# Fitting a nanobody to rice Elicitor-responsive protein 3

The target is Elicitor-responsive protein 3 from rice (Oryza sativa subsp. indica). Its modelled binding site is a set of beta strands and a neighboring loop, where hydrophobic and polar side chains mingle. All structures and effects described here are computational predictions, untested by experiment.

Target sequence: MVQGTLEVLLVGAKGLENTDYLCNMDPYAVLKCRSQEQKSSVASGKGSDPEWNETFMFSVTHNATELIIKLMDSDSGTDDDFVGEATISLEAIYTEGSIPPTVYNVVKEEEYRGEIKVGLTFTPEDDRDRGLSEEDIGGWKQSS

Starting nanobody: EVQLLESGGGEVQPGGSLRLSCAASGFPFSGTSSSWYRQAPGKQREWVSVIMLNGVTYYAESVKGRFTISRDNAKNTLYLQMSSLRAEDTAVYYCAKNTFNGTSPPTYWGQGTLVTVKP

In silico complex, binder last:
């Protein structure tokens, strides 16, 4: 069972479904991998074409088969709206080590709601000196 | 204490090259992803490049093919090699350490180094 760190580069999105007539939406992303969840910043002023260029780290094993990215529209004074989600398969990342920024469909109820661009990298625990010193995720390579 | 110190900025003609350095103390660059950002006068800070934990690099479209991020783990130093510089690259350049849990914006910043590309 391979363990390690999945790093996600959230580049941005394009063509998100936009229902406002005057205002741009203020999108943010909620990234989920198994039971882990992290949130991006709110992309104010970019409407349906947000740019983030933010990185996220998840501790994973080979049993983590997908990354789910939910796009939300931040709304002051009310609950945030669900825009759509992308599902990204992780099976290839465990052998490839990296997948360059790639476009994925954002869907809501099986309807296209735009696209998101995401890069993935995976660092196996062996490259992080697995063994006696695994309390600190900061170590990249040690002599062994 | 985490500290980041950028250097290598200066004045350069269009088409020229500069190499920025960011010396870190209090943490190893080998244990985190690290980024370069820049802020031009009167503009919002913008992301330039990131080097990931496993060494994979990504770039903003505006600098792709002209800038190269790298790190030297032995010197605990992050670099940005800039070439084919243009007037729009004029900005204060900052290195940043990403937090372990990956929330934006980065927690630690240097004081910056000014790059001026003369028109």
């Amino acid at each position: 069972m391979v363990q390690g760190t999945l790093e996600v580069l959230l580049v941005g999105a394009k063509g998100l479904e936009n229902t406002d007539y005057l205002c741009n939406m203020d999108p943010y992303a909620v990234l989920k991998c198994r039971s882990q969840e992290q949130k991006s910043s709110v992309a104010s002023g970019k409407g349906s074409d947000p740019e983030w260029n933010e990185t996220f780290m998840f501790s994973v094993t080979h049993n983590a088969t997908e990354l789910i990215i939910k796009l939300m529209d931040s709304d002051s004074g009310t609950d945030d709206d669900f825009v759509g989600e992308a599902t990204i398969s992780l099976e290839a990342i465990y052998t490839e080590g990296s997948i360059p920024p790639t476009v994925y469909n954002v869907v809501k109820e099986e309807e296209y709601r735009g696209e998101i661009k995401v890069g993935l990298t995976f660092t196996p625990e062996d490259d992080r000196d697995r063994g006696l010193s695994e309390e600190d995720i900061g170590g990249w390579k040690q002599s062994s | 204490e985490v500290q980041l110190l950028e250097s290598g900025g200066g004045e350069v003609q269009p088409g020229g090259s500069l190499r920025l350095s960011c010396a870190a103390s209090g943490f190893p660059f080998s244990g985190t992803s690290s980024s370069w950002y820049r802020q031009a006068p009167g503009k919002q800070r913008e992301w330039v490049s990131v080097i990931m934990l496993n060494g994979v690099t990504y770039y903003a479209e505006s600098v792709k093919g002209r800038f190269t991020i790298s790190r030297d783990n032995a010197k605990n130093t992050l670099y940005l090699q800039m070439s084919s510089l243009r007037a729009e690259d004029t900005a204060v350049y900052y290195c940043a350490k990403n937090t372990f849990n990956g929330t934006s914006p980065p927690t630690y910043w240097g004081q910056g180094t000014l790059v001026t590309v003369k028109p």

The binder initially makes most of its contacts through CDR2, the second of its three recognition loops. Each trial mutates the incumbent, the best design so far.

## 1. Y58F and G102A

Q: Binder Y58 in CDR2 rests on target L9, P101 and T121, while G102 in CDR3 grazes target Q38, T55 and F56. What do Y58F and G102A do?

A: Computed binding goes down, so the starting design stays. The binder shifts, A102 remains peripheral, and F58 loses target T121. The missing hydroxyl may shorten the ring's reach, though either mutation could be responsible.

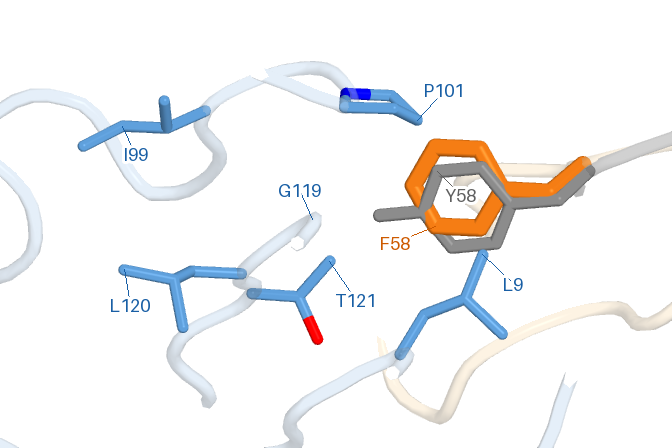
Y58F near target L9, P101 and T121, with the old side chain gray, the new one orange and target residues blue. In every panel, a dashed line is a polar contact in that particular model; the discussion ignores those that don't recur across predictions.

## 2. M52F and S104G

Q: Binder M52 in CDR2 lies against target E7 and T55, and S104 in CDR3 skims target S41. How do M52F and S104G fare?

A: The pair is predicted to be neutral and is not kept. F52 adds target L9 and T121, and G104 forms a backbone-to-backbone hydrogen bond with target T55. Binder F100 leaves target M57, perhaps offsetting those gains.

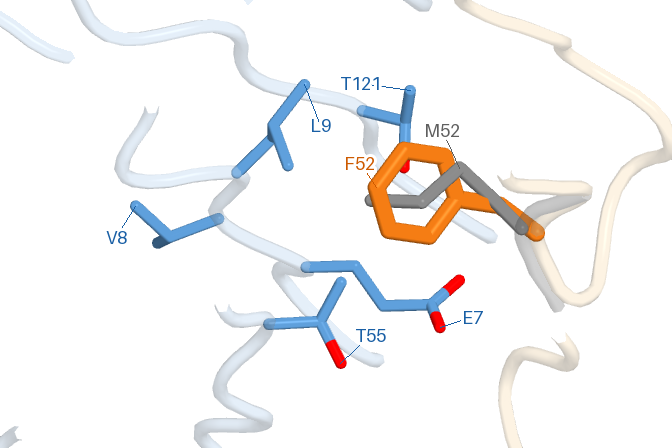
M52F near target E7, L9, T55 and T121, with the old binder overlaid on the new pose.

## 3. Y58L and S104H

Q: With binder Y58 on target L9, P101 and T121, and binder S104 just reaching target S41, what follows from Y58L and S104H?

A: They are predicted to be strongly deleterious and are dropped. The binder can no longer be placed reliably. Leucine may be a poor substitute for a flat ring, or histidine may crowd CDR3.

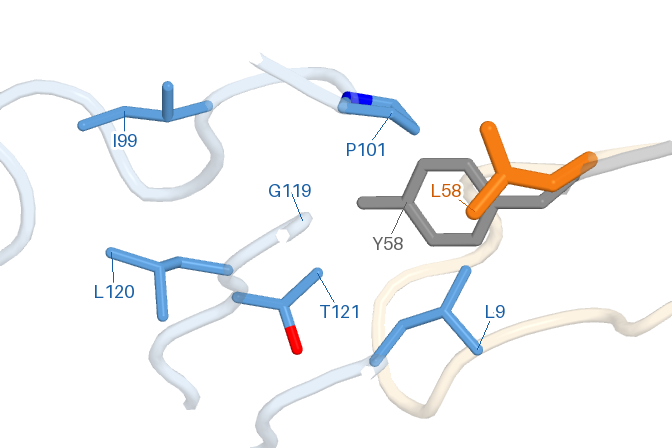
Y58L beside target L9, P101 and T121.

## 4. S33K and N54M

Q: Binder S33 in CDR1 brushes target E7 and T55, while N54 in CDR2 meets target T121 and T123. What about S33K with N54M?

A: Predicted affinity decreases sharply, and the incumbent stands. No dependable binding geometry emerges. Lysine could in principle pair with target E7, but these longer side chains may simply lack room.

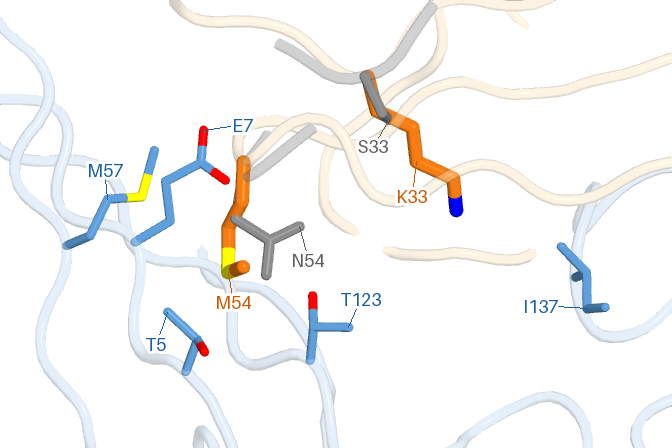
N54M and S33K near target E7, M57 and T123, with the old binder overlaid on the new pose.

## 5. Y58W and F100Y

Q: Binder Y58 covers target L9, P101 and T121, and F100 in CDR3 leans on target M57. How does the complex respond to Y58W and F100Y?

A: The pair is computed to be favorable, and both mutations enter the incumbent. W58 keeps the old partners and adds target P100, G119 and L120. Binder Y100 finds no lasting contact, and binder N98 loses its hydrogen bond to target T55. Tryptophan's broader ring plausibly suits this largely nonpolar patch, although its effect is not isolated.

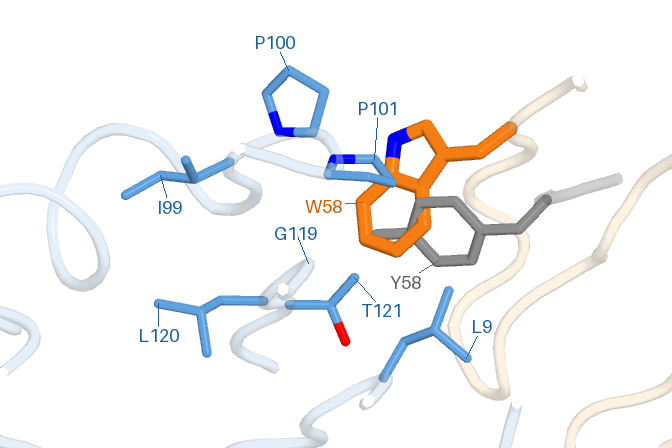
Y58W among target L9, P100, P101, G119, L120 and T121.

## 6. M52L and V56Y

Q: In CDR2, M52 touches target E7, T55 and T121, and V56 touches target S98 and T121. What comes of M52L and V56Y?

A: They are predicted to destabilize the complex, and neither is retained. Y56 hydrogen bonds to target S98 and the G139 backbone. However, L52 loses target T55 and T121, and binder W58 slips off target P100, G119 and L120, which may outweigh the new bonds.

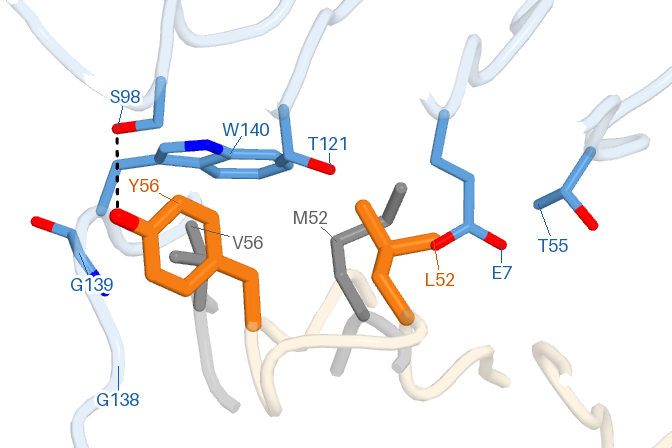
V56Y and M52L with target E7, T55, S98, T121 and W140.

## 7. S33A and P105S

Q: Binder S33 now hydrogen bonds to target E7, and P105 in CDR3 lightly contacts target S41 and E54. What is the effect of S33A and P105S?

A: Computed binding probably goes down, so the incumbent remains. A33 sits against target T55, and S105 hydrogen bonds to target Q38. Any cost may come from losing the E7 bond and another between binder S104 and target E54.

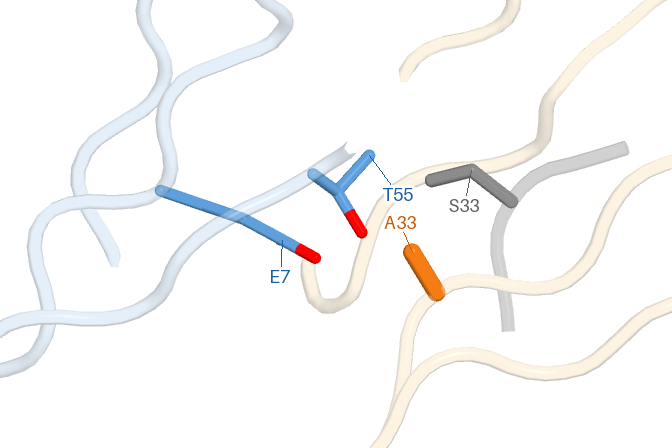
S33A beside target E7 and T55.

## 8. V50Y and W58Y

Q: Binder V50 in CDR2 grazes target L9, while binder W58 spans target L9, P100, P101 and G119 through T121. What happens with V50Y and W58Y?

A: The combination is computed to be highly unfavorable and is discarded. Without a trustworthy pose, the explanation is tentative: Y50 may crowd the interface while Y58 covers less of it.

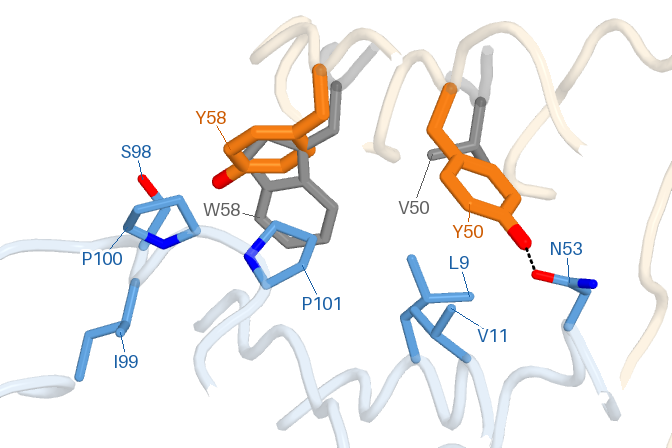
W58Y and V50Y near target L9, N53, P100 and P101.

## 9. S104G and P105S

Q: Binder S104 hydrogen bonds to target E54, and binder P105 skims target S41 and E54. Where do S104G and P105S lead?

A: Predicted affinity increases greatly, making this the incumbent. S105 takes over the E54 bond. As the pose shifts, binder Y100 hydrogen bonds to target E7, and binder S33 switches to target T55.

Adding glycine and removing proline may free CDR3 to settle against the strands. Neither mutation brought a gain in its earlier pairing, so they may work together.

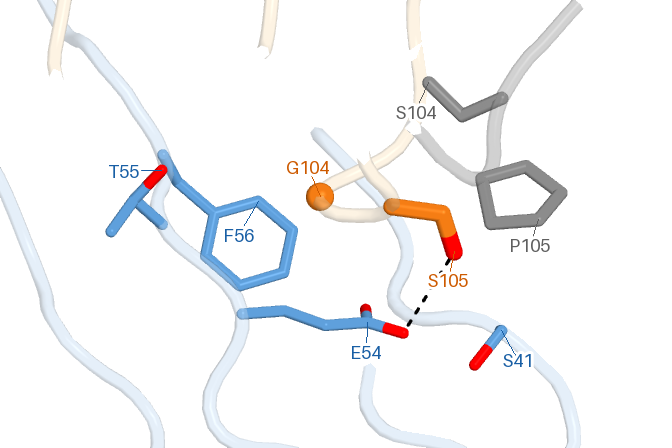
S104G and P105S near target E54, T55 and F56, with the old binder overlaid on the new pose.

## 10. S33A and G102S

Q: Binder S33 hydrogen bonds to target T55, and binder G102 just reaches target K39. What do S33A and G102S bring?

A: This pair is predicted to be deleterious and is set aside. A33 touches T55 without bonding, S102 brushes target Q38, and binder Y100 loses its bond to target E7. A disrupted polar network could be the reason.

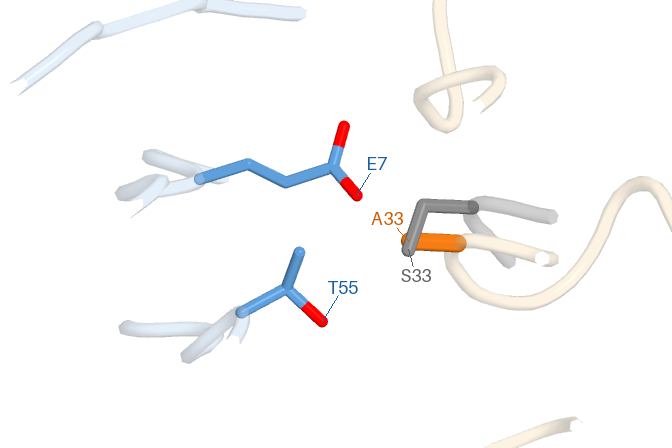
S33A with target E7 and T55.

## 11. S33A and N101S

Q: Binder S33 bonds to target T55, whereas N101 in CDR3 has no consistent partner. What if S33A comes with N101S?

A: Predicted affinity is essentially unchanged, as is the incumbent. A33 rests on T55 and bonds to target E7 through backbone, while binder S105 loses its bond to target E54. The hydroxyl at position 33 thus appears dispensable in some settings.

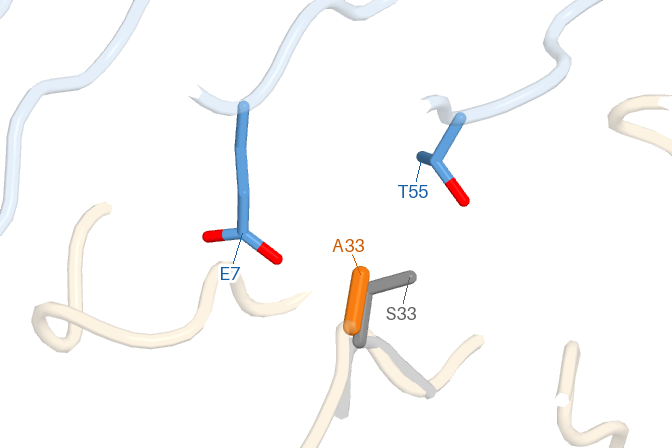
S33A next to target E7 and T55.

## 12. L53I and V56Y

Q: In CDR2, L53 contacts target T5, T123, R128 and L132 and has a backbone hydrogen bond with target E7, while V56 meets target T121. How do L53I and V56Y perform?

A: Computed binding goes down, and both are dropped. I53 retains only E7. Y56 reaches target P100 and P101, while binder W58 loses target P100 and G119. As in trial 6, a bulky neighbor may displace the tryptophan.

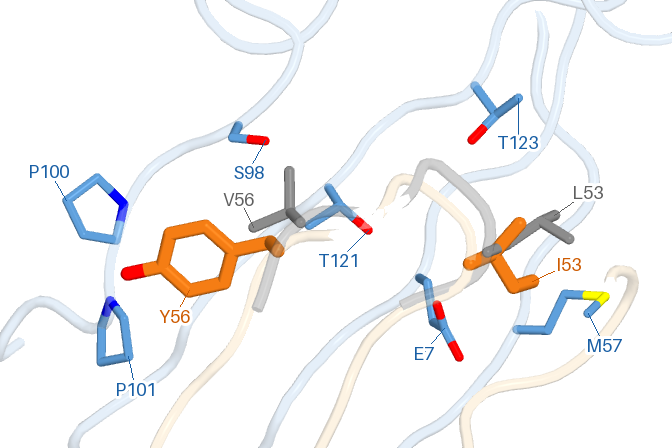
L53I and V56Y near target E7, P100, P101 and T121.

## 13. W58F and N98D

Q: Binder W58 covers target L9, P100, P101 and G119 through T121. N98 in CDR3 hydrogen bonds to the backbone and side chain of target T55. What results from W58F and N98D?

A: They are predicted to destabilize the complex severely and are rejected. F58 loses G119 through T121, and D98 hardly reaches T55. The smaller ring may contribute, as may replacing a hydrogen-donating amide with a negative charge.

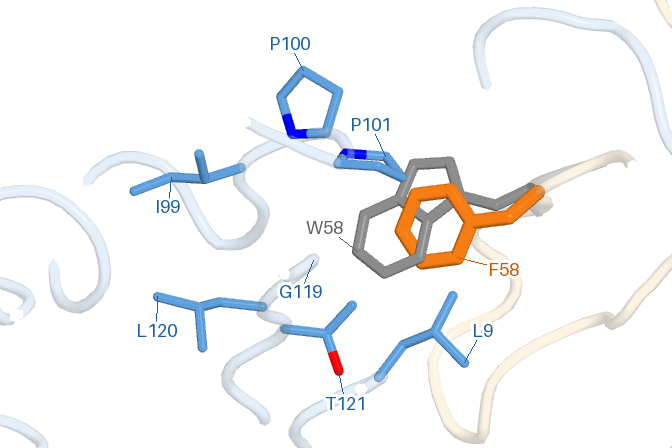
W58F among target L9, P100, P101 and T121.

## 14. W58Y and N98H

Q: From those same contacts, W58 on the target's L9 patch and N98 on target T55, what do W58Y and N98H change?

A: Predicted affinity decreases, so the incumbent holds. H98 still bonds to T55, though not its backbone, and Y58 keeps target L9, P101 and T121. This partial preservation may explain the milder loss than in trial 13.

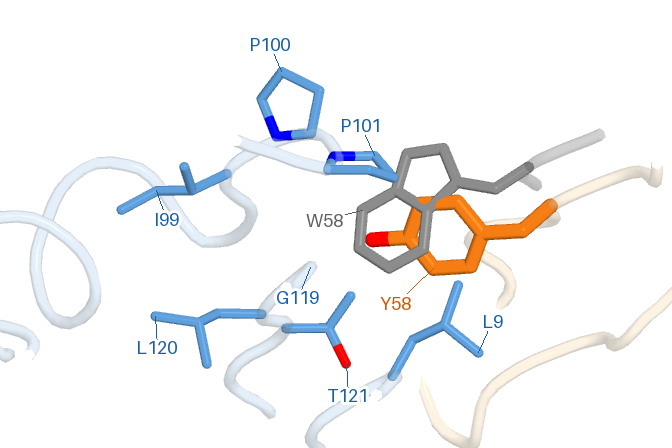
W58Y beside target L9, P100, P101 and T121.

## 15. S33T

Q: Binder S33 hydrogen bonds to target T55. What does S33T do alone?

A: It is predicted to be slightly beneficial and is carried forward. T33 bonds to target E7 instead, and binder Y100 gains packing against E7. Threonine's extra methyl group may help orient the hydroxyl.

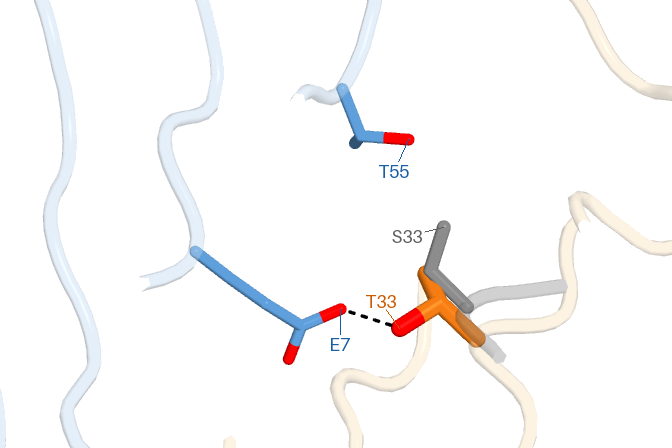
S33T near target E7 and T55.

## 16. G31L

Q: Binder G31 in CDR1 has no persistent target contact. How does G31L fare?

A: Computed binding stays about level, and the mutation is not adopted. L31 meets target R130, and binder E1 forms a salt bridge with target K141. The contacts do not explain why no gain follows.

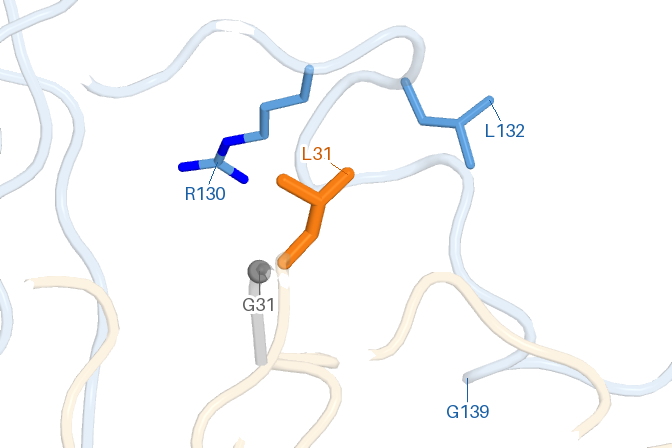
G31L with target R130, L132 and G139.

## What this target wants

The best design carries S33T, Y58W, F100Y, S104G and P105S, and its predicted binding is far better than at the start.

Final nanobody: EVQLLESGGGEVQPGGSLRLSCAASGFPFSGTTSSWYRQAPGKQREWVSVIMLNGVTWYAESVKGRFTISRDNAKNTLYLQMSSLRAEDTAVYYCAKNTYNGTGSPTYWGQGTLVTVKP

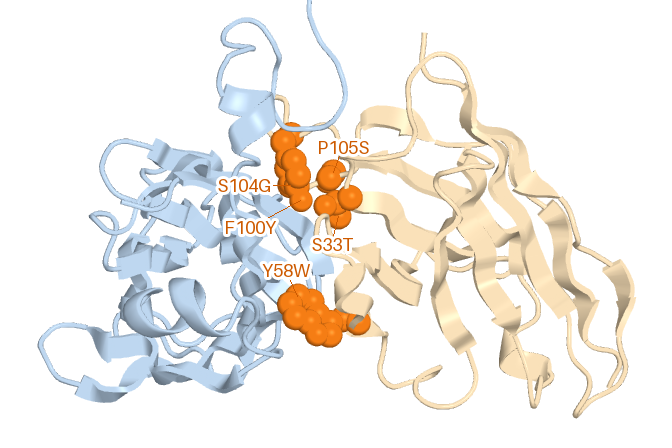
The final complex, with the target pale blue, the binder pale orange and side chains that differ from the start as orange spheres.

The predictions favor a broad aromatic side chain at binder position 58, where tryptophan covers target L9, P100, P101 and G119 through T121. Every trial that shrinks this residue fares worse, although each includes another mutation. Binder W47, M52, L53 and V56 supply the surrounding hydrophobic packing.

At target E7 and T55, the models favor hydrogen-bonding partners: a small hydroxyl residue at binder position 33 and tyrosine at 100 for E7, and asparagine at 98 for T55. They also favor the flexible binder pair G104 and S105, with G104 bonding backbone to backbone with target T55.

The paired trials suggest avoiding tyrosine at binder positions 50 and 56, long side chains at 33 and 54, and aspartate at 98. Extra contacts with the target's C-terminal stretch bring no consistent predicted benefit, so the tryptophan patch and the polar network on the strands take priority.